Interviewer: The target is a 3'-5' exonuclease from Caldalkalibacillus.
Target sequence: MFWKRKKLPFNFIQPVPLSTPLEQLSFAVVDTETTGLAVHRQDRLLELAAVIVQDNQVTDHIFHQRVNPGGQIPQPIQKLTGIKPEDVHGAPDAVTAIERFFQFLNRFEGAGWAGFHLSFDLTVLKQELKRKRYAFDRPPSLELVHLVRLFNPSASLKSLEELAQNWQVPCFKRHTAVGDALTSAYLLTRLIEHCLNRGICTWGDLIQALEQKQEQFA
Starting binder: SKPMTSEELQALAQSIAEVVASGKGIPGMIARMRKLLEEERVAPERSEDRELMQEMLALMEEGAAQSGPGNIKLSPEAKEEIAALAIEMFYRNK

Predicted structure:
């Protein structure tokens, strides 16, 4: 026994007191694109992006990296994302891209990551690192679908594009990692503003509200 | 019965893709998808998602019928078609 998998350096996450006002939180809003859904099997990372939100403002600190998946990109994915094999031919592999992403995050501090259906993106990153014997501990994460559901239970039936329209935030190019990360970042800031207007004022208030809503769906 | 959320439909699409890619758990997935459809767990306004599920289910059931009892084998063509349908359902709910 003894040494487990190595870890890439990562220190974006800071302890956040439950009393912290929501408008003072910072997040990395993350999105990925892949060659398909079977990410525990043959499907691989194609694109990784993140947008830093600080003090409930979308910043110009953006990470964007195309990734060489080391294999074919199925036609449905090429059509959906616009990513062709020639676009990723000279791109770094997944572990190199994730290392660059973590180096970018090391320049900032935040409460956690955020995203739209973020659990899938976290699984993608975990699997790519695992293939090269790196460990990945999931960071504190804020799922935007759950945040929307606090105010509109039927919104769980809507796409990111529909939510952007409903919440009157910019909708960037869909099915690109950077476009979807930007759209999600603006959605996050609007949802935080709405939380404040509804008396959900601190990190602890938000966690409690989200936890109560999830139990209602059990 | 409670309709599936977009998150649940997205997770189901991923699960179908994983099962088909591995070849493991196809009978269980067939049973799960039948049950979800029979219990009307796909809301009426999600008719396109219901149609995608029905088409994927039919492809898996066809493969089961052609494989005989025991170990279900899907043709490469069926795997590709199911994967494409799963991608469509996943991204409709993203």
């Amino acid at each position: 026994m003894f040494w487990k998998r190595k870890k890439l350096p990562f220190n974006f996450i800071q302890p956040v007191p439950l009393s912290t006002p929501l408008e003072q939180l910072s997040f990395a809003v993350v999105d990925t694109e892949t060659t398909g859904l079977a990410v525990h099997r043959q499907d691989r990372l194609l694109e990784l992006a993140a947008v830093i939100v600080q003090d409930n403002q979308v910043t110009d600190h953006i990470f964007h990296q195309r990734v060489n998946p080391g294999g074919q990109i199925p036609q449905p994915i090429q059509k959906l994302t616009g990513i062709k094999p020639e676009d990723v031919h000279g791109a770094p592999d997944a572990v190199t891209a994730i290392e660059r992403f973590f180096q970018f995050l090391n320049r900032f501090e935040g409460a956690g990551w955020a995203g739209f259906h973020l659990s899938f993106d976290l699984t993608v990153l975990k699997q790519e690192l695992k293939r090269k014997r790196y460990a990945f501990d999931r960071p504190p994460s804020l799922e935007l679908v759950h945040l929307v559901r606090l105010f509109n239970p039927s919104a769980s039936l809507k796409s990111l594009e529909e939510l952007a329209q409903n919440w009157q935030v910019p909708c960037f190019k869909r099915h690109t990692a950077v476009g979807d990360a930007l759209t999600s970042a603006y959605l996050l800031t609007r949802l935080i503003e709405h939380c404040l207007n509804r008396g959900i004022c601190t990190w602890g208030d938000l966690i409690q509200a989200l936890e109560q809503k999830q139990e209602q769906f059990a | 019965s409670k309709p599936m959320t977009s998150e649940e439909l997205q997770a189901l699409a991923q699960s179908i893709a994983e099962v088909v890619a591995s070849g493991k758990g196809i009978p269980g997935m067939i049973a799960r998808m039948r049950k979800l459809l029979e219990e009307e767990r796909v809301a009426p306004e999600r008719s396109e998602d219901r149609e995608l599920m029905q088409e994927m289910l039919a492809l898996m059931e066809e493969g089961a019928a052609q494989s005989g009892p025991g170990n279900i084998k899907l043709s490469p063509e069926a795997k590709e078609e199911i994967a494409a349908l799963a991608i469509e359902m996943f991204y409709r709910n993203k």
Every structure and binding effect discussed here is a computer prediction; none was measured in a laboratory. For trial 1, I wonder if you could help me understand the effect of G25D+N93Q on how well the binder recognises the target.

Designer: Gly25 sits in a binder loop with no steady target contact. Asn93, near the end of helix 4, makes a hydrogen bond through its backbone to the target's His117. Predicted recognition improves, so both mutations enter the working design. Gln93 keeps that backbone bond, Asp25 still touches nothing steadily, and the binder's Lys94 gains a backbone hydrogen bond to the target's Arg174. These contacts don't show which mutation helps, or why.

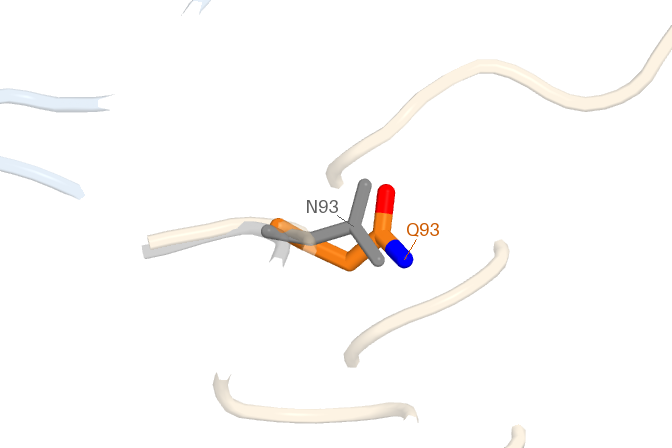
Binder mutation N93Q, with the old side chain in gray and the new one in orange; target residues would be blue, but none is close enough to be drawn. Dashes in these pictures mark polar contacts in a single prediction; some don't hold up in repeat predictions, and the text doesn't count them.

Interviewer: In trial 2, how does A86P+K94G change affinity for the target?

Designer: Ala86, in helix 4, only brushes the target's Leu37. Lys94, in the loop after it, does more: a salt bridge with Asp31, contact with Phe116 and His117, and backbone hydrogen bonds to Leu160 and Arg174. The change probably lowers affinity, by a lot, and the working design stays as it was. The model gives no reliable pose, so there are no new contacts to read. Proline fits poorly inside a helix and glycine cannot replace lysine's charge, but the pair doesn't say which matters more.

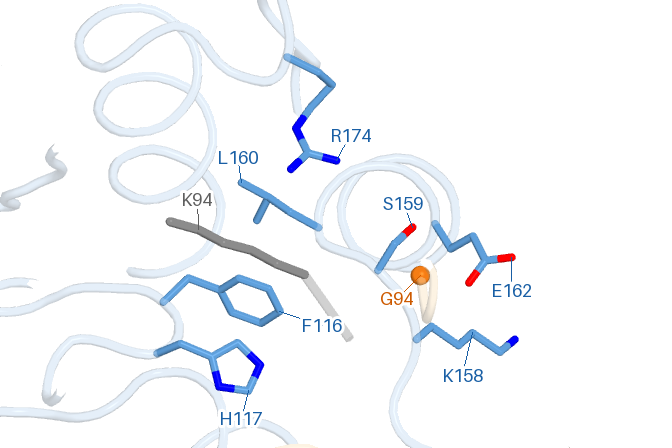
K94G laid onto the earlier design's pose, near the target's Phe116, His117, Leu160 and Arg174.

Interviewer: Trial 3: would S6N+F90Y hurt how this binder sticks to the target?

Designer: Ser6, in helix 1, lightly touches the target's His117 and Leu157. Phe90, in helix 4, rests against Leu37 and Phe120. Yes, it's predicted to hurt, badly, and the mutations are dropped. Yet Asn6 gains contacts with Ser156 and Leu157 and hydrogen bonds to the backbones of Ser156 and Lys158, while Tyr90 still meets Leu37 and Phe120. Tyrosine's added hydroxyl may suit that greasy spot poorly, though the pair leaves this open.

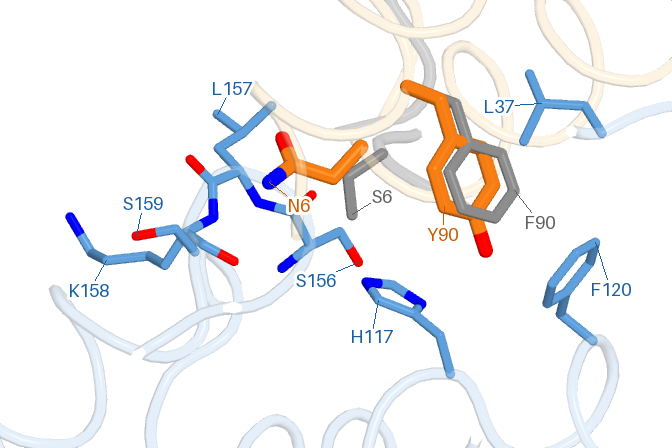
S6N and F90Y, near the target's Leu37, Phe120, Ser156, Leu157 and Lys158.

Interviewer: In trial 4, how is the thermodynamic favourability of binding affected by A17S+F90H?

Designer: Ala17, in helix 1, lies against the target's Leu37, which Phe90 also contacts along with Phe120. Predicted favourability goes down sharply, and the working design is unchanged. Ser17 touches Leu37 and Ala38, His90 keeps both of phenylalanine's partners, and Lys94 gains a salt bridge with Asp121. Histidine is more polar than phenylalanine, a plausible handicap against Leu37 and Phe120, but A17S came along too.

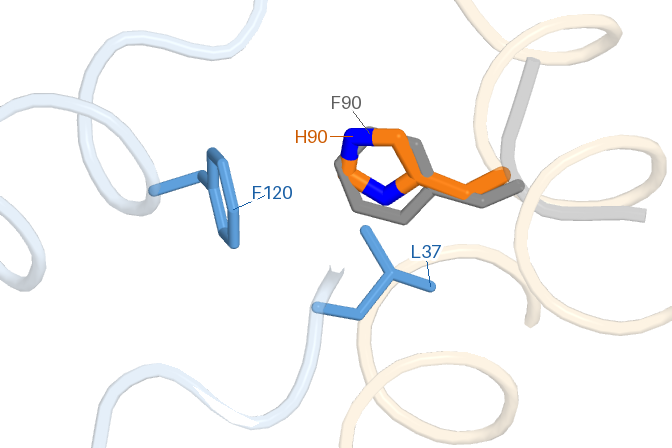
F90H, beside the target's Leu37 and Phe120.

Interviewer: Trial 5 takes one of those earlier mutations alone. Is the S6N variant predicted to strengthen or weaken binding to the target?

Designer: Ser6 has only its light touch on the target's His117 and Leu157. S6N is predicted to weaken binding, clearly but less than S6N+F90Y did, so serine stays. Asn6 sits against Leu157 and its side chain hydrogen-bonds to the backbone of Lys158; Lys94 also gains a salt bridge with Asp121. The added contacts don't explain the loss. The comparison does suggest that F90Y adds harm of its own.

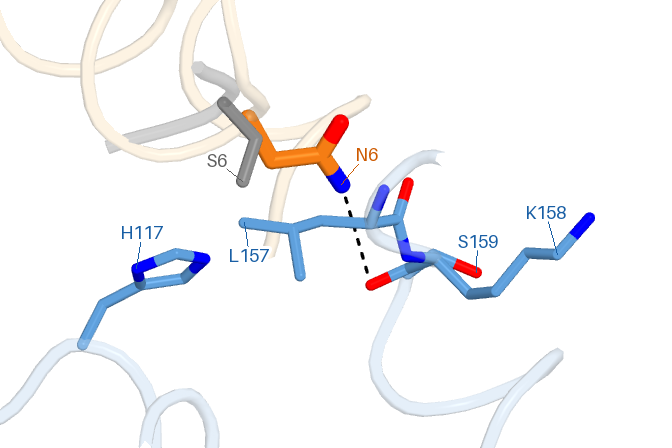
S6N alone, near the target's His117, Leu157, Lys158 and Ser159.

Interviewer: In trial 6, is I87G expected to increase the affinity of the binder for the target?

Designer: Ile87, in helix 4, packs against the target's Leu37 and Ile77. No; a large decrease is expected, and isoleucine stays. No dependable pose emerges for the variant. Glycine has no side chain to fill the greasy space between those two residues, which is the likely reason.

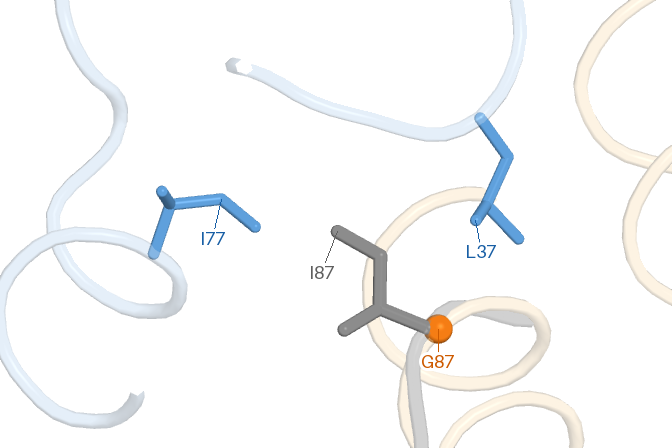
I87G laid onto the earlier design's pose, beside the target's Leu37 and Ile77.

Interviewer: Trial 7 is A17G+Y91F. I wonder if you could help me understand its effect on how well the binder recognises the target.

Designer: Ala17 contacts the target's Leu37, and Tyr91, in helix 4, contacts Leu80. Predicted recognition suffers severely, so neither mutation is kept. Again the modelled pose can't be trusted. One mutation removes a small greasy group and the other a hydroxyl; either loss could contribute, and this trial can't separate them.

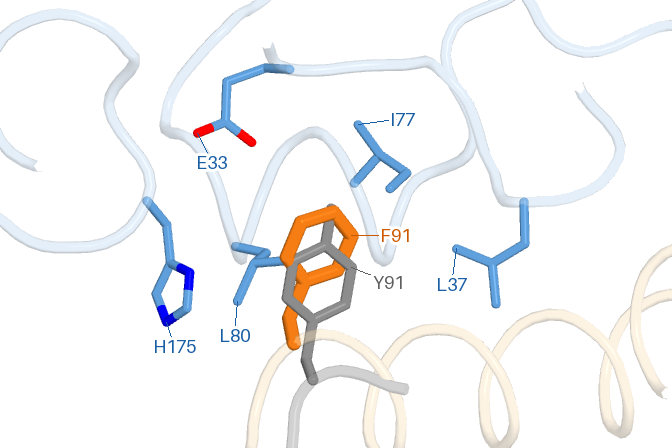
Y91F, near the target's Glu33, Leu37, Ile77, Leu80 and His175.

Interviewer: For trial 8, how does E7D+A21R change affinity for the target?

Designer: Glu7, in helix 1, forms a salt bridge with the target's Arg149. Ala21, further along that helix, lies against Arg41. The pair probably lowers affinity, by a wide margin, and the working design stands. No new contacts can be read with confidence. Arg21 would put a positive charge near the target's own Arg41, a likely source of repulsion, but the share due to E7D is unknown.

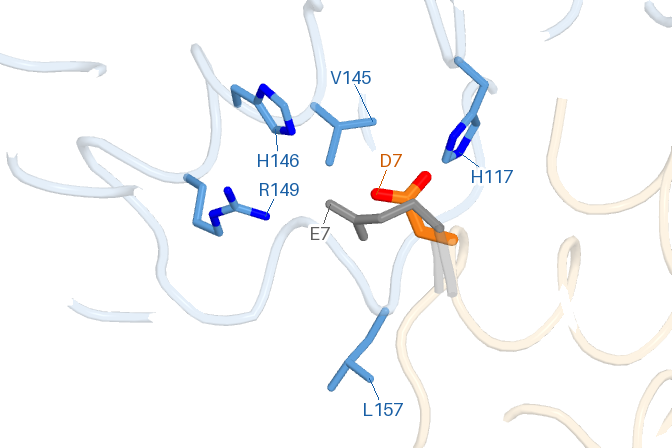
E7D, near the target's His117, Val145, His146 and Arg149.

Interviewer: Trial 9: would E7D+Y91F hurt how this binder sticks to the target?

Designer: The starting contacts are Glu7's salt bridge with the target's Arg149 and Tyr91's packing on Leu80. Yes, it's predicted to hurt a great deal, and both originals stay. Asp7 nevertheless keeps the salt bridge, adds a hydrogen bond to His117 and touches Val145, while Phe91 meets Leu80 and His175. Ser6 and Arg46 gain hydrogen bonds to the backbones of Ser156 and Leu157, and Gln93 loses its bond to His117. That balance doesn't account for so large a drop.

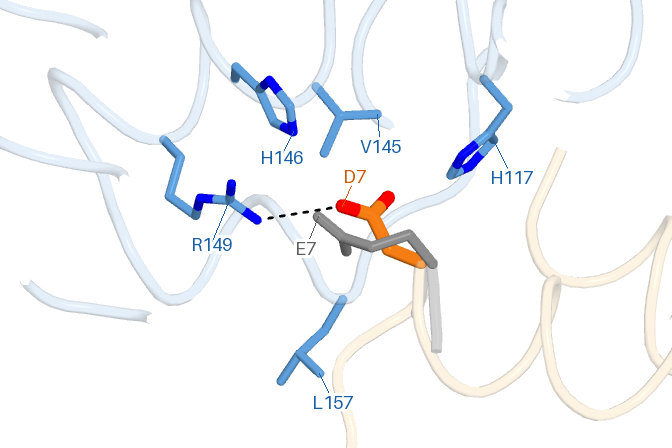
E7D as modelled alongside Y91F, near the target's His117, Val145, His146 and Arg149.

Interviewer: In trial 10, how is the thermodynamic favourability of binding affected by S6W+E7Y?

Designer: Ser6 brushes the target's His117 and Leu157; Glu7 holds Arg149 by a salt bridge. Predicted favourability goes down steeply, and the mutations are rejected. Trp6 spreads over His117, Ser156, Leu157 and Lys158, and Tyr7 sits on His117. Elsewhere, Ile87 loses Leu37, Gln93 loses His117 and Lys94 loses Phe116, though Lys94 gains a salt bridge with Asp121. Tyrosine lacks the negative charge that paired with Arg149, which probably contributes.

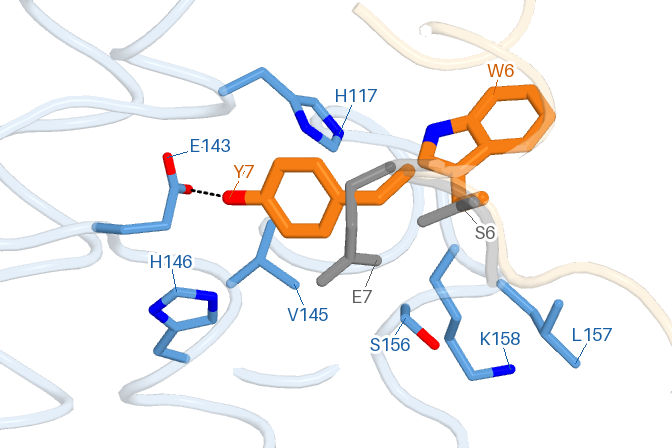
S6W and E7Y, near the target's His117, Val145, Ser156, Leu157 and Lys158.

Interviewer: Trial 11: is the K2L variant predicted to strengthen or weaken binding to the target?

Designer: Lys2, in the loop before helix 1, grazes the target's Gln216 and Phe217. Neither; predicted binding stays about the same, and the working design keeps lysine. Leu2 has no steady contact, while Glu7 gains a hydrogen bond to His146 and Glu45 touches Leu157. Lys2 had little contact to lose, which fits the flat result.

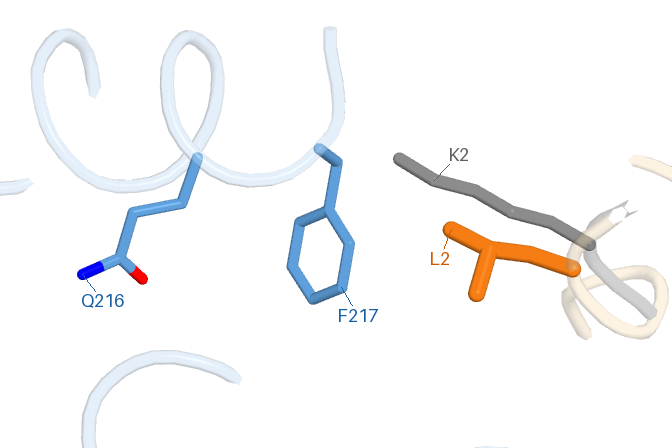
K2L, near the target's Gln216 and Phe217.

Interviewer: In trial 12, is S22D+E55K expected to increase the affinity of the binder for the target?

Designer: Ser22, in helix 1, rests against the target's Arg41. Glu55, in helix 3, has no steady target contact. Yes, an increase is expected, and both mutations join the working design. Asp22 stays against Arg41 and adds a salt bridge; Lys55 still touches nothing steadily, and Glu7 gains a hydrogen bond to His146. The new opposite charge facing Arg41 is the likeliest reason, though E55K isn't tested separately.

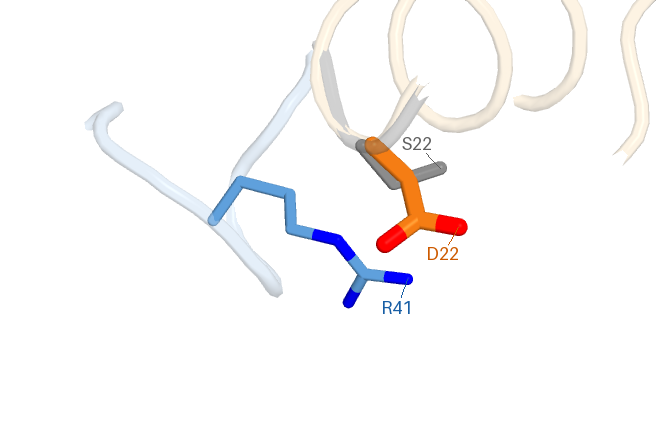
S22D, facing the target's Arg41.

Interviewer: Trial 13 is A17S+P27A. I wonder if you could help me understand its effect on how well the binder recognises the target.

Designer: Ala17 lies against the target's Leu37, and Pro27, in helix 2, has no steady target contact. Predicted recognition looks essentially the same, so the working design is left alone. Ser17 touches Leu37 and Ala38, and Ala27 touches nothing steadily. Serine is nearly as small as alanine, which may be why it is tolerated. That also suggests F90H caused most of the loss in trial 4.

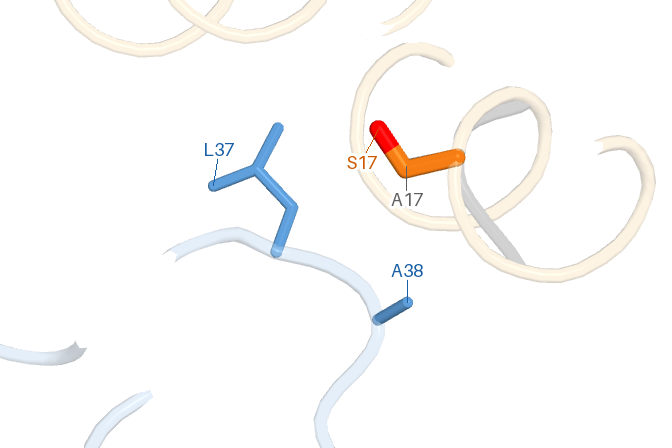
A17S, beside the target's Leu37 and Ala38.

Interviewer: In trial 14, how does E18D change affinity for the target?

Designer: Glu18, in helix 1, touches the target's Ala38 and His40, and its side chain hydrogen-bonds to His40 and to the backbones of Val39 and His40. The mutation probably lowers affinity, by a large amount, so glutamate stays. Asp18 keeps only its packing on His40. Aspartate has the same charge but is shorter, so it probably can't reach those hydrogen-bonding partners.

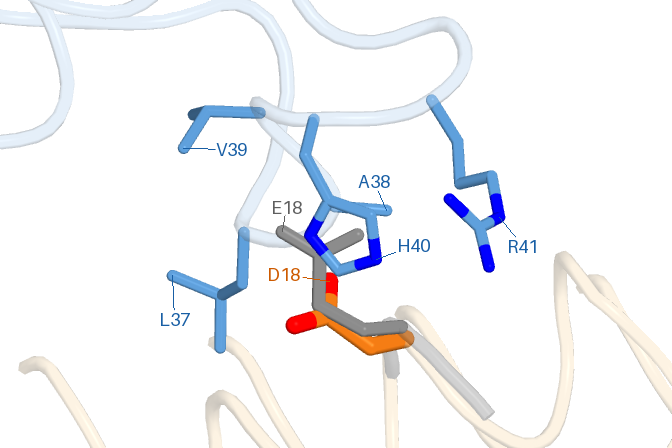
E18D, near the target's Ala38, Val39 and His40.

Interviewer: Trial 15: would Q10A hurt how this binder sticks to the target?

Designer: Gln10, in helix 1, packs against the target's His117 and hydrogen-bonds to it. No, it's predicted to help, actually, and Q10A enters the working design. Ala10 only skims His117. Lys94 gains a side-chain hydrogen bond to the backbone of Phe116, but loses its packing there and its backbone bonding with Leu160. The contacts don't explain the gain; they show only that glutamine's bond wasn't essential.

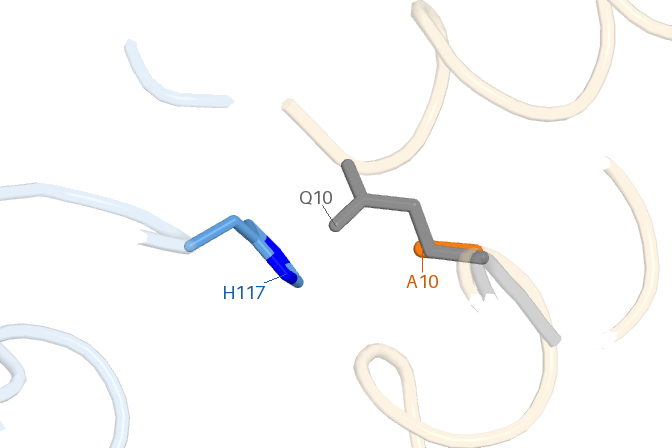
Q10A, beside the target's His117.

Interviewer: In trial 16, how is the thermodynamic favourability of binding affected by S6V+A84L?

Designer: Ser6 lightly touches the target's His117, Val145 and Arg149, and Ala84, in helix 4, sits on Pro76. Predicted favourability goes down heavily, and the working design stays put. Val6 gains contact with Ser156 and Leu157, and Leu84 keeps Pro76. Tyr91 gains a hydrogen bond to Glu33, while Lys94 loses the one to Phe116's backbone. Both new side chains are bulkier, so crowding is possible, but the contacts don't prove it.

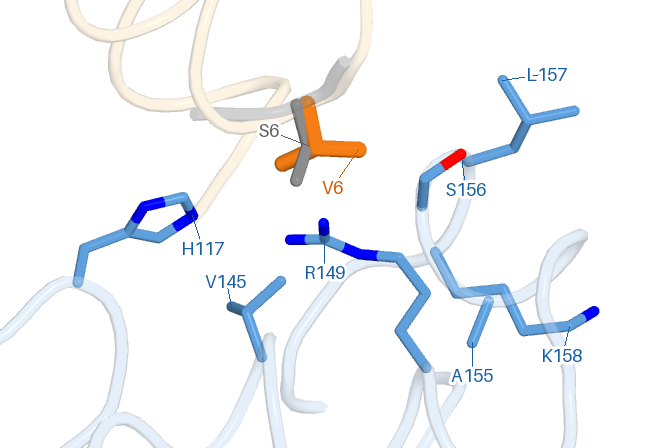
S6V, near the target's His117, Val145, Arg149, Ser156 and Leu157.

Interviewer: Which design ends up best?

Designer: The one from trial 15, carrying G25D+N93Q+S22D+E55K+Q10A. It is predicted to bind far better than the start.
Final binder: SKPMTSEELAALAQSIAEVVADGKDIPGMIARMRKLLEEERVAPERSEDRELMQKMLALMEEGAAQSGPGNIKLSPEAKEEIAALAIEMFYRQK

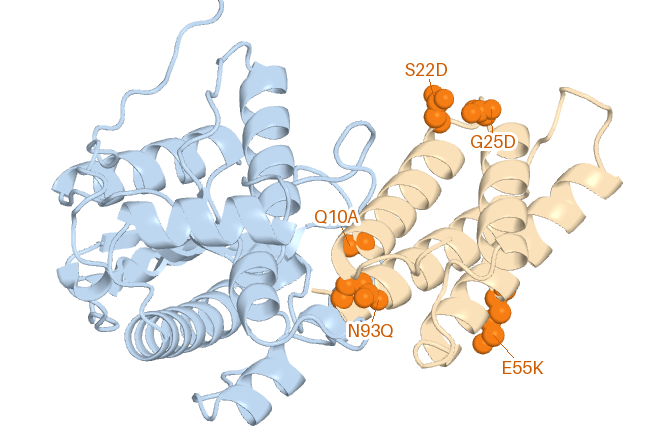
The whole final complex, target pale blue and binder pale orange, with the side chains that differ from the start as orange spheres.

Interviewer: So what does this target want from a binder?

Designer: The predictions favor a greasy face on helix 4. Ile87 fills the space by Leu37 and Ile77, and glycine there is costly. Phe90 suits Leu37 and Phe120; both polar aromatic replacements sit in heavily losing pairs. Tyr91 is best kept, though its change to phenylalanine was never tested alone.

On helix 1, charge and length matter. Glu18 needs its full length to reach Val39 and His40, the clearest single-mutation lesson here. An acidic residue at 22 suits Arg41, while the arginine tried at 21 belongs to a losing pair. Glu7 pairs with Arg149 and is worth keeping, although its replacements always came with another mutation.

Small residues suit several positions. Serine is favored at 6: asparagine alone weakens predicted binding, and tryptophan and valine appear only in losing pairs. Position 17 seems to accept alanine or serine, with glycine doubtful, and alanine beats glutamine at 10. Lys94 meets acidic Asp31 and Asp121, so its charge looks worth preserving. Above all, avoid counting contacts as proof: several variants gain them and are still predicted to bind worse.